Target, a bacterial 4Fe-4S dicluster domain-containing protein: MDTNHRKIFARADLCTGCRACEIACAVAHSQAGTLAGALFEDPPPRSRIRVEYAPGVKLPLNCRHCAEPDCLFACKAGAVSKDPQTGQVAVDLRQCVGCWMCVMVCPFGTVTADLDRGKANKCDLCAGRASGPACVEACPTKALEYR

Starting design, an 83-residue minibinder: SPDLRELARLLAELAEKVRKNEIDEREADARLDRIRAFLEKAGMSPILRRRVSKLLRYYFDDELEPDEKAVLLEVIRIKIRQQ

Folding the sequences together gives this model.
């Protein structure tokens, strides 16, 4: 177990399905960095977390930043890396060629295709954001926890 | 189907007990084995069976924390209930 490696954990029993996490994630990864500015972006910013709905289930899903990431091993362009100190699994979008192998191999379904930009769409833990993951900050019930 | 609904209920109960640390590993594994056997008999689509089987492999990986296992069980429950 890598005790230095923080992840975002979800509690389905606390999730109301409000999707505030999706909005916050999209804004945090937008060019503008604000809701007002992000609303006018073309193409629009994409959320990297998704609330899944099924009968009796509401669960926010984002990348699990796996210890042995299938997405890293599948990426032929070498665009996916795992930071050994933080545990962050990240996609270097400059190297990504849009082959979708990472999308197909993710067992959680949390890596998606950004068809507008031709690149993989994957949670990066908001590593450059001083206040931490935007989705955790935005969740009104604390169904998301960064630990 | 009523069988899949019952299976989703069993997974939710297991996920809650795992999250609360109210179940030991042996009991959790025994419940998962019964769930796996039930999944094999339930007429699940080949695609769904493959995805659930891969997720169950992660559950038996000792590198997962209890909270991660609970999230994994909820993902399995979603896949079942979306069918």
């Amino acid at each position: 177990m890598d005790t230095n490696h923080r992840k975002i954990f979800a509690r389905a029993d606390l999730c109301t399905g409000c999707r505030a996490c999706e909005i916050a994630c999209a804004v945090a990864h937008s060019q503008a960095g604000t809701l007002a500015g992000a609303l006018f972006e073309d193409p629009p910013p994409r959320s990297r977390i998704r609330v899944e709905y099924a009968p009796g289930v509401k669960l926010p899903l984002n990348c699990r930043h796996c210890a042995e990431p299938d997405c890293l091993f599948a990426c032929k362009a070498g665009a996916v890396s795992k930071d050994p100190q933080t545990g962050q699994v990240a996609v270097d979008l400059r190297q990504c060629v849009g082959c979708w192998m990472c999308v197909m191999v993710c067992p959680f379904g949390t890596v998606t295709a950004d068809l507008d930009r031709g690149k993989a769409n994957k949670c990066d833990l908001c590593a450059g954001r001083a206040s931490g993951p935007a989705c955790v900050e935005a969740c009104p019930t604390k169904a998301l926890e960064y630990r | 189907s009523p069988d899949l609904r019952e299976l989703a209920r069993l997974l939710a109960e297991l996920a809650e007990k795992v999250r609360k640390n109210e179940i030991d590993e042996r009991e959790a594994d025994a419940r998962l084995d019964r769930i796996r056997a039930f999944l094999e008999k339930a007429g699940m689509s080949p695609i769904l069976r493959r995805r659930v089987s891969k997720l169950l492999r992660y559950y038996f990986d000792d590198e997962l924390e209890p909270d991660e296992k609970a999230v994994l069980l909820e993902v399995i429950r979603i896949k079942i209930r979306q069918q």

The site combines nonpolar patches with charged neighbours. The binder's third helix rests on a target loop at Pro107 and Phe108, beside target Asp70. Its fourth helix runs from target Lys7, Phe9 and Arg147 across to target Leu61, Leu59, Val57, Pro55 and Glu52. Its first helix lies near target Arg11 and Asp13.

All structures and changes in binding described here are computed, not measured. Each trial makes its swaps in the running best binder, initially the starting design.

## Trial 1: Glu68

How does glutamate 68 to tyrosine compare with the running best?

Prediction: Binding is likely impaired. Binder Glu68 forms a salt bridge with target Lys7 and rests against target Phe9. The variant has no reliable pose, but losing the negative charge is a plausible cause.

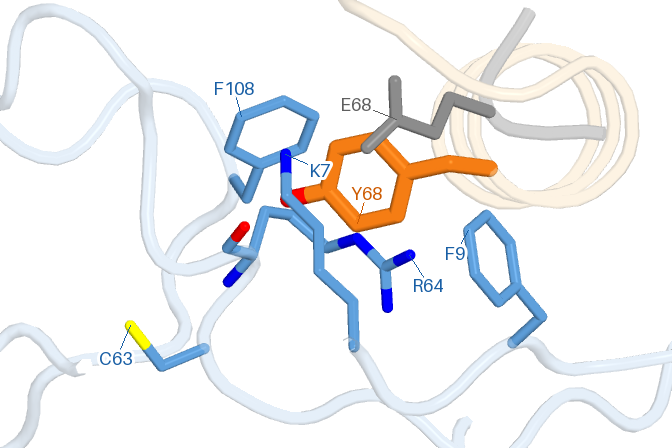
Glutamate 68 to tyrosine, overlaid on the earlier pose, with the old side chain gray, the new one orange and target residues, including Lys7, Phe9 and Arg64, blue. Only one of the repeated predictions is pictured each time, with dashes for its possible hydrogen bonds; the discussion ignores those that don't recur across predictions.

## Trial 2: Lys54

Does lysine 54 to proline favour binding or disfavour it?

Prediction: It disfavours it. Binder Lys54 pairs with target Asp70, hydrogen-bonds to the target Val105 backbone and lies against target Pro107. Proline can make neither polar contact and may distort the third helix. The variant cannot be placed with confidence.

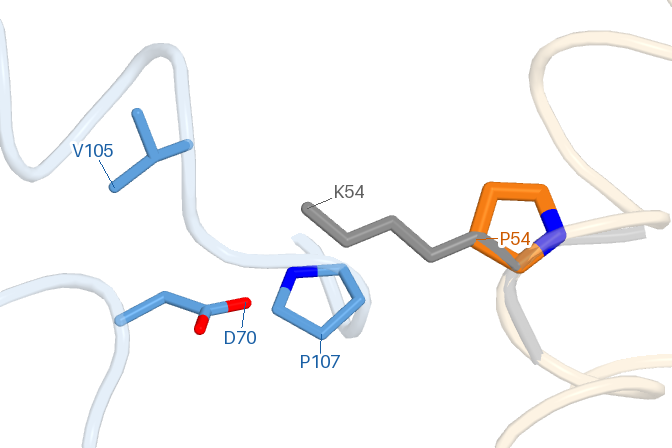
Lysine 54 to proline, overlaid on the earlier pose, with target Asp70, Val105 and Pro107.

## Trial 3: Arg51 and Leu55

Can arginine 51 to tyrosine, with leucine 55 to alanine, out-bind the running best?

Prediction: No, it ties, and neither swap is kept. Alanine gives up leucine's packing against target Pro107 and Phe108. Tyrosine hydrogen-bonds to the target Pro107 backbone, where arginine only grazes the loop. Binder Lys54 also gains a hydrogen bond to the target Met104 backbone, and binder Val71 meets target Phe108, so gains may offset the loss.

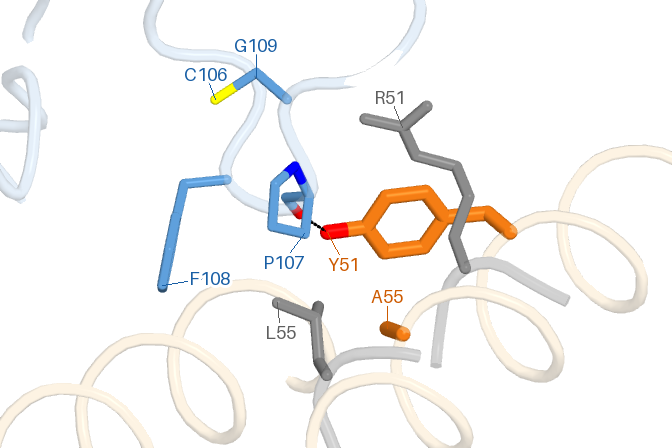
Arginine 51 to tyrosine and leucine 55 to alanine, with target Cys106, Pro107 and Phe108.

## Trial 4: Arg51

What is the expected outcome of arginine 51 to lysine?

Prediction: Probably improved binding, and Lys51 joins the running best. Arginine only brushes target Cys106 and Pro107, and lysine makes no lasting contact, so the contacts do not explain the gain.

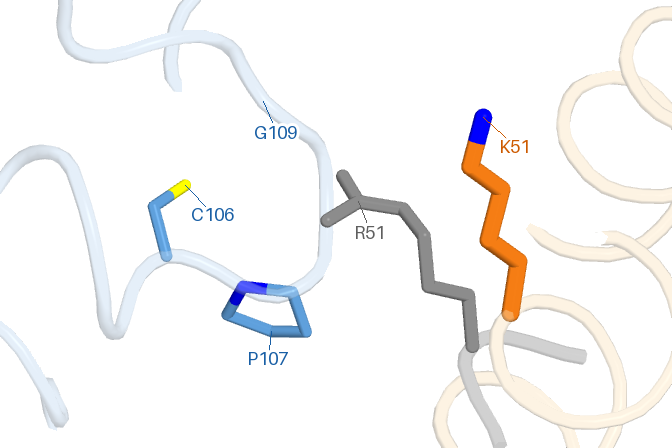
Arginine 51 to lysine, with target Cys106, Pro107 and Gly109.

## Trial 5: Arg19

Does arginine 19 to glutamate make a poorer binder than the running best?

Prediction: No, an equivalent one, so Arg19 stays. Binder Arg19 lies against target Arg11, and glutamate removes both the packing and the like-charge encounter, effects that may cancel. Elsewhere, binder Lys51 engages target Cys106 and Pro107, and binder Glu68 trades packing on target Lys7 for a salt bridge with target Arg64.

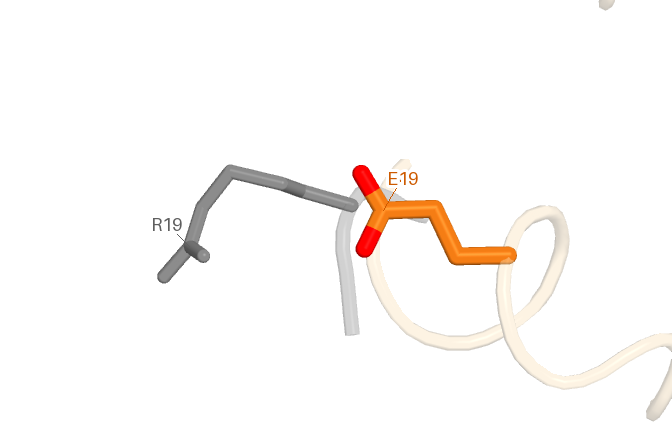
Arginine 19 to glutamate, with the old binder overlaid on the new pose and no target residue near enough to draw.

## Trial 6: Ile78

How does isoleucine 78 to arginine fare against the running best?

Prediction: Binding is likely much impaired. Binder Ile78 nestles against target Glu52, Val57 and Leu59. A long, charged side chain probably suits this largely nonpolar patch poorly, even with a glutamate nearby. No dependable pose emerges.

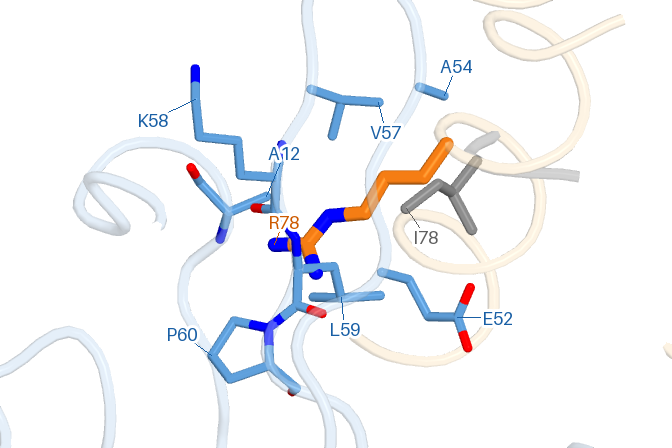
Isoleucine 78 to arginine, overlaid on the earlier pose, with target Glu52, Val57 and Leu59.

## Trial 7: Glu68 and Arg81

Do glutamate 68 to tryptophan and arginine 81 to isoleucine favour binding or disfavour it?

Prediction: They disfavour it. Tryptophan cannot keep the salt bridge to target Lys7, nor can isoleucine's side chain replace arginine's hydrogen bond to the target Pro55 backbone. The pose is uncertain and either loss could matter, though the first echoes trial 1.

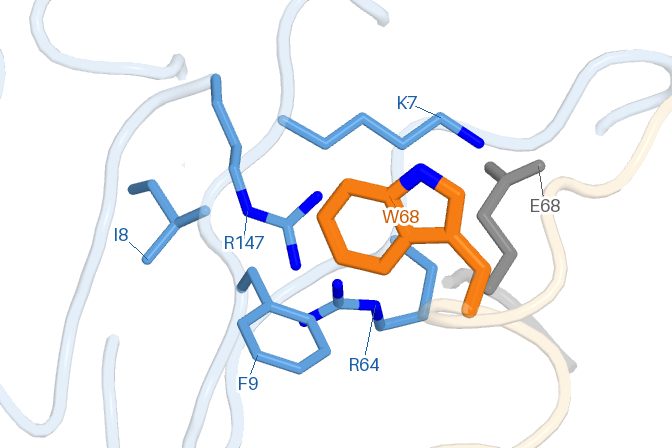
Glutamate 68 to tryptophan, with target Lys7, Phe9 and Arg64.

## Trial 8: Glu74 and Lys79

Can glutamate 74 to valine, with lysine 79 to tyrosine, out-bind the running best?

Prediction: No, it falls short. Binder Glu74 only skims target Ala12 and Leu59, as binder Lys79 does target Phe108. With no trustworthy pose for the variant, these faint contacts do not explain the loss.

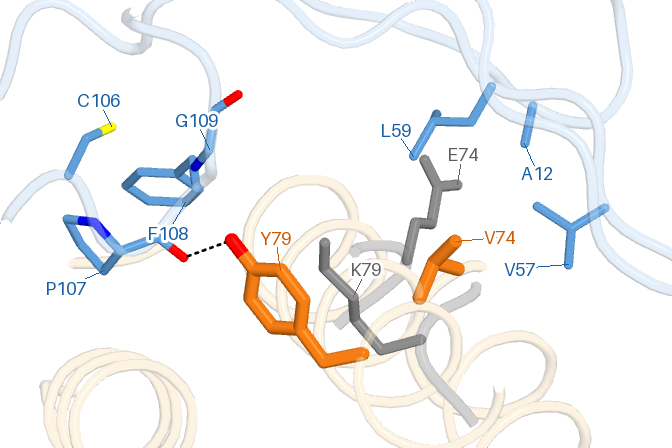
Glutamate 74 to valine and lysine 79 to tyrosine, with target Ala12, Leu59 and Phe108.

## Trial 9: Arg19 and Glu74

What is expected from arginine 19 to glutamine together with glutamate 74 to leucine?

Prediction: Probably diminished binding. The swaps remove charges beside target Arg11 and Leu59, and the new contacts are unresolved. Since binder position 19 tolerates glutamate in trial 5, suspicion falls on a nonpolar residue at 74, although it is not isolated.

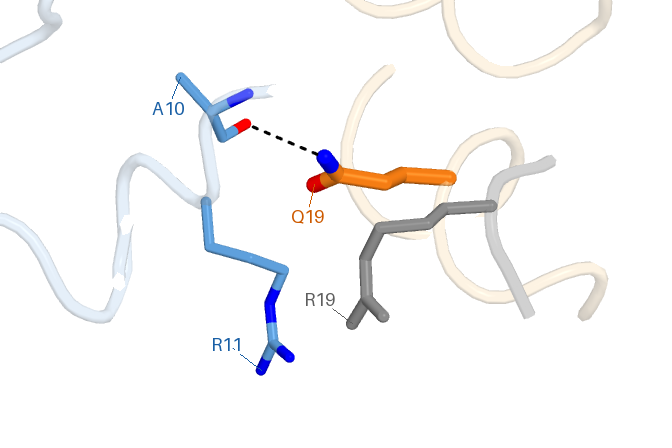
Arginine 19 to glutamine, with target Ala10 and Arg11.

## Trial 10: Arg19 and Asp67

Do arginine 19 to lysine and aspartate 67 to asparagine make a poorer binder?

Prediction: Yes, a far poorer one. Binder Asp67 rests on target Phe9 and forms a salt bridge with target Arg147. Asparagine removes that charge, whereas lysine preserves the charge at 19, so the lost bridge is the likelier cause. There is no reliable pose to support this.

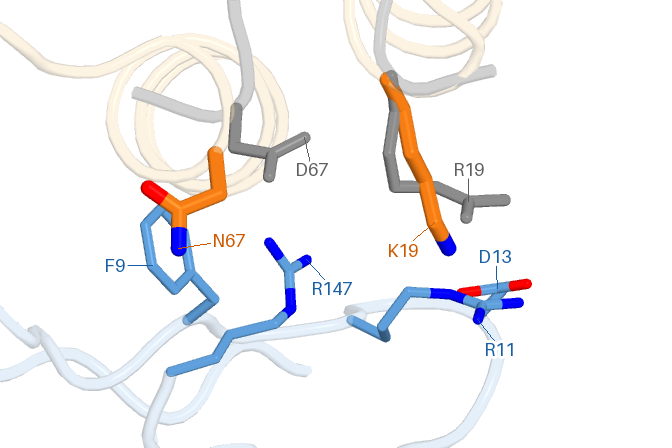
Arginine 19 to lysine and aspartate 67 to asparagine, overlaid on the earlier pose, with target Phe9, Arg11, Asp13 and Arg147.

## Trial 11: Glu68

How does glutamate 68 to aspartate compare with the running best?

Prediction: Binding is likely comparable, and Glu68 stays. The shorter acid loses packing against target Lys7 and Phe9 but forms salt bridges with both target Lys7 and Arg64. Set beside the aromatic swaps, this suggests that charge matters more here than bulk.

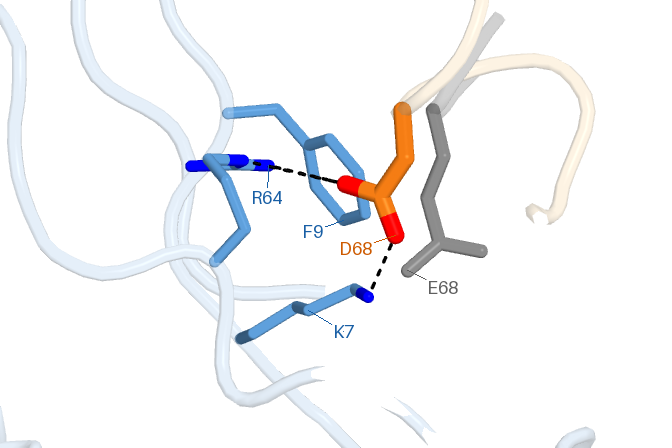
Glutamate 68 to aspartate, with target Lys7, Phe9 and Arg64.

## Trial 12: Leu55

Does leucine 55 to alanine alone favour binding or disfavour it?

Prediction: It disfavours it. Alanine is probably too small to cover target Pro107 and Phe108 as leucine does, and the pose becomes uncertain. In trial 3, binder Tyr51 may be compensating for the same swap.

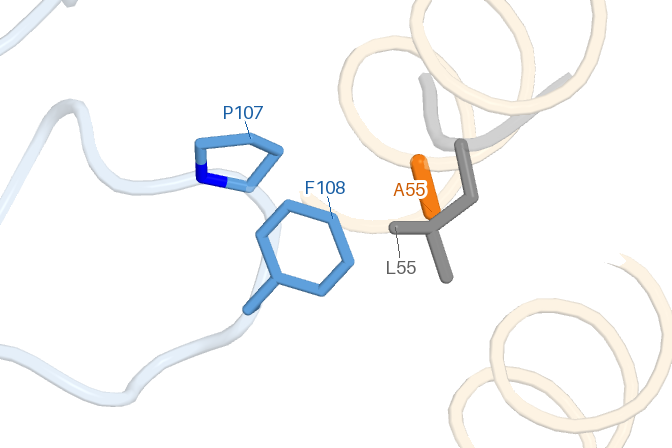
Leucine 55 to alanine, with target Pro107 and Phe108.

## Trial 13: Leu55 and Glu68

Can leucine 55 to phenylalanine, with glutamate 68 to aspartate, out-bind the running best?

Prediction: No, it falls short. Binder Asp68 again pairs with target Lys7 and Arg64. Phenylalanine loses leucine's hold on target Pro107 and Phe108, although binder Val71 and Leu72 gain contacts there. Since aspartate alone ties, the ring is the probable cause, perhaps through poor fit.

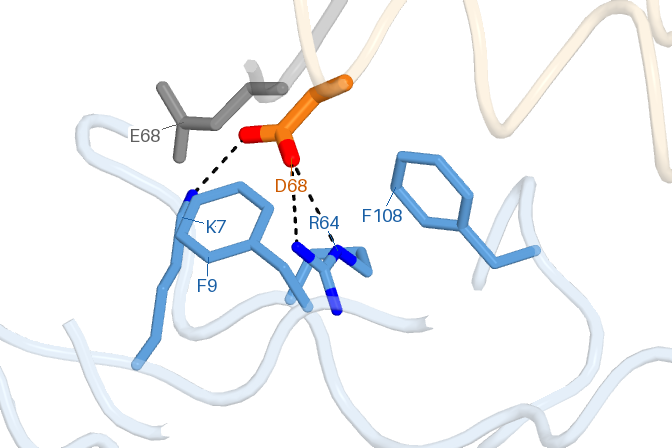
Glutamate 68 to aspartate, with target Lys7, Phe9, Arg64 and Phe108.

## Trial 14: Leu72 and Lys79

What is expected from leucine 72 to threonine together with lysine 79 to glutamine?

Prediction: Probably greatly improved binding, and both swaps join the running best. Threonine gives up leucine's contact with target Phe108, and glutamine, like lysine, only grazes that loop.

The pose shifts, however. Binder Arg50 gains a salt bridge with target Asp70, binder Lys51 settles on target Pro107, and binder Arg19 leaves target Arg11 for Asp13. Better charge pairing may explain the gain, but neither swap can be credited alone.

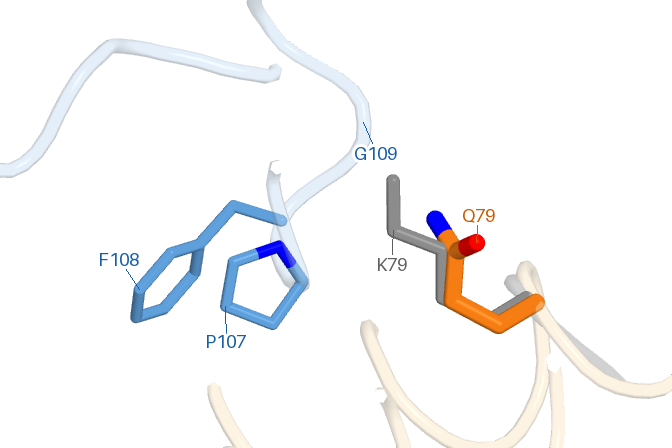
Lysine 79 to glutamine, with the old binder overlaid on the new pose, beside target Pro107, Phe108 and Gly109.

## Trial 15: Val71

Does valine 71 to serine make a poorer binder than the running best?

Prediction: Yes, a much poorer one. Valine sits against target Leu59, whereas serine hydrogen-bonds to target Arg64 and the target Ala10 backbone. Binder Glu68 also loses its salt bridge with that arginine. The new bonds apparently cannot repay the lost packing and charge pair.

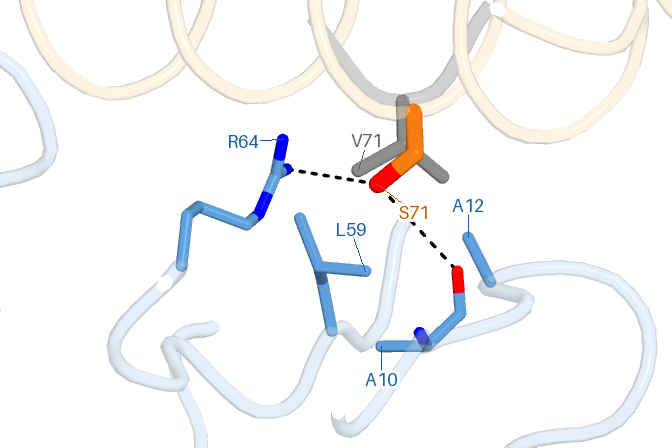
Valine 71 to serine, with target Ala10, Leu59 and Arg64.

## Trial 16: Arg19 and Glu74

How does arginine 19 to glutamate, with glutamate 74 to leucine, fare against the running best?

Prediction: Binding is likely impaired. Leucine keeps the contact with target Val57, but glutamate at 19 forfeits a salt bridge with target Asp13 that is not at stake in trial 5. Either that loss or the nonpolar residue at 74 could be responsible.

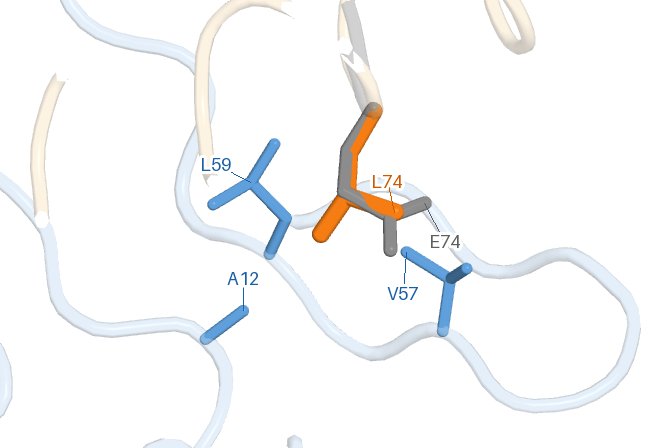
Glutamate 74 to leucine, with target Ala12, Val57 and Leu59.

## What the predictions favour

The overall best carries arginine 51 to lysine, leucine 72 to threonine and lysine 79 to glutamine, and is predicted to bind far better than the start.

Final design: SPDLRELARLLAELAEKVRKNEIDEREADARLDRIRAFLEKAGMSPILRRKVSKLLRYYFDDELEPDEKAVTLEVIRIQIRQQ

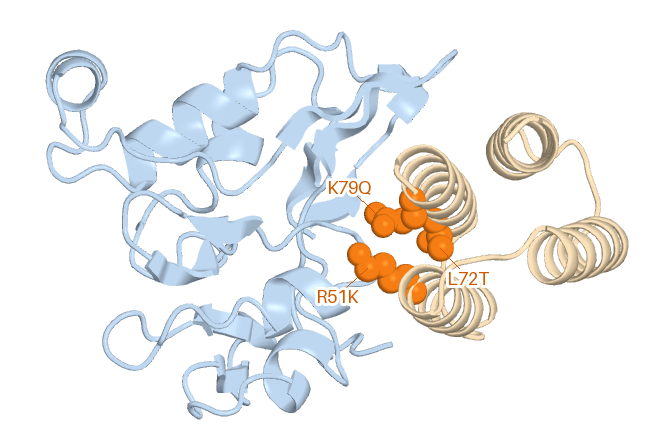
The final complex, with the target pale blue, the binder pale orange and side chains that differ from the start as orange spheres.

The predictions favour branched, nonpolar side chains at the heart of the interface: binder Leu55 on target Pro107 and Phe108, binder Val71 on target Leu59, and binder Ile78 on target Glu52 and Leu61 in the final pose.

Around these, they favour complementary charges. Acids at binder 67 and 68 meet target Arg11 and Arg64, binder Arg50 and Lys54 meet target Asp70, and binder Arg19 meets target Asp13. Binder Lys51 and the pairing of Thr72 with Gln79 are also favoured, the pair perhaps for the pose it allows.

The swaps to avoid are aromatics at binder 68, proline at 54, arginine at 78, serine at 71, and phenylalanine or an uncompensated alanine at 55. Neutralising 67 or making 74 nonpolar also looks unfavourable, though that evidence comes only from paired swaps.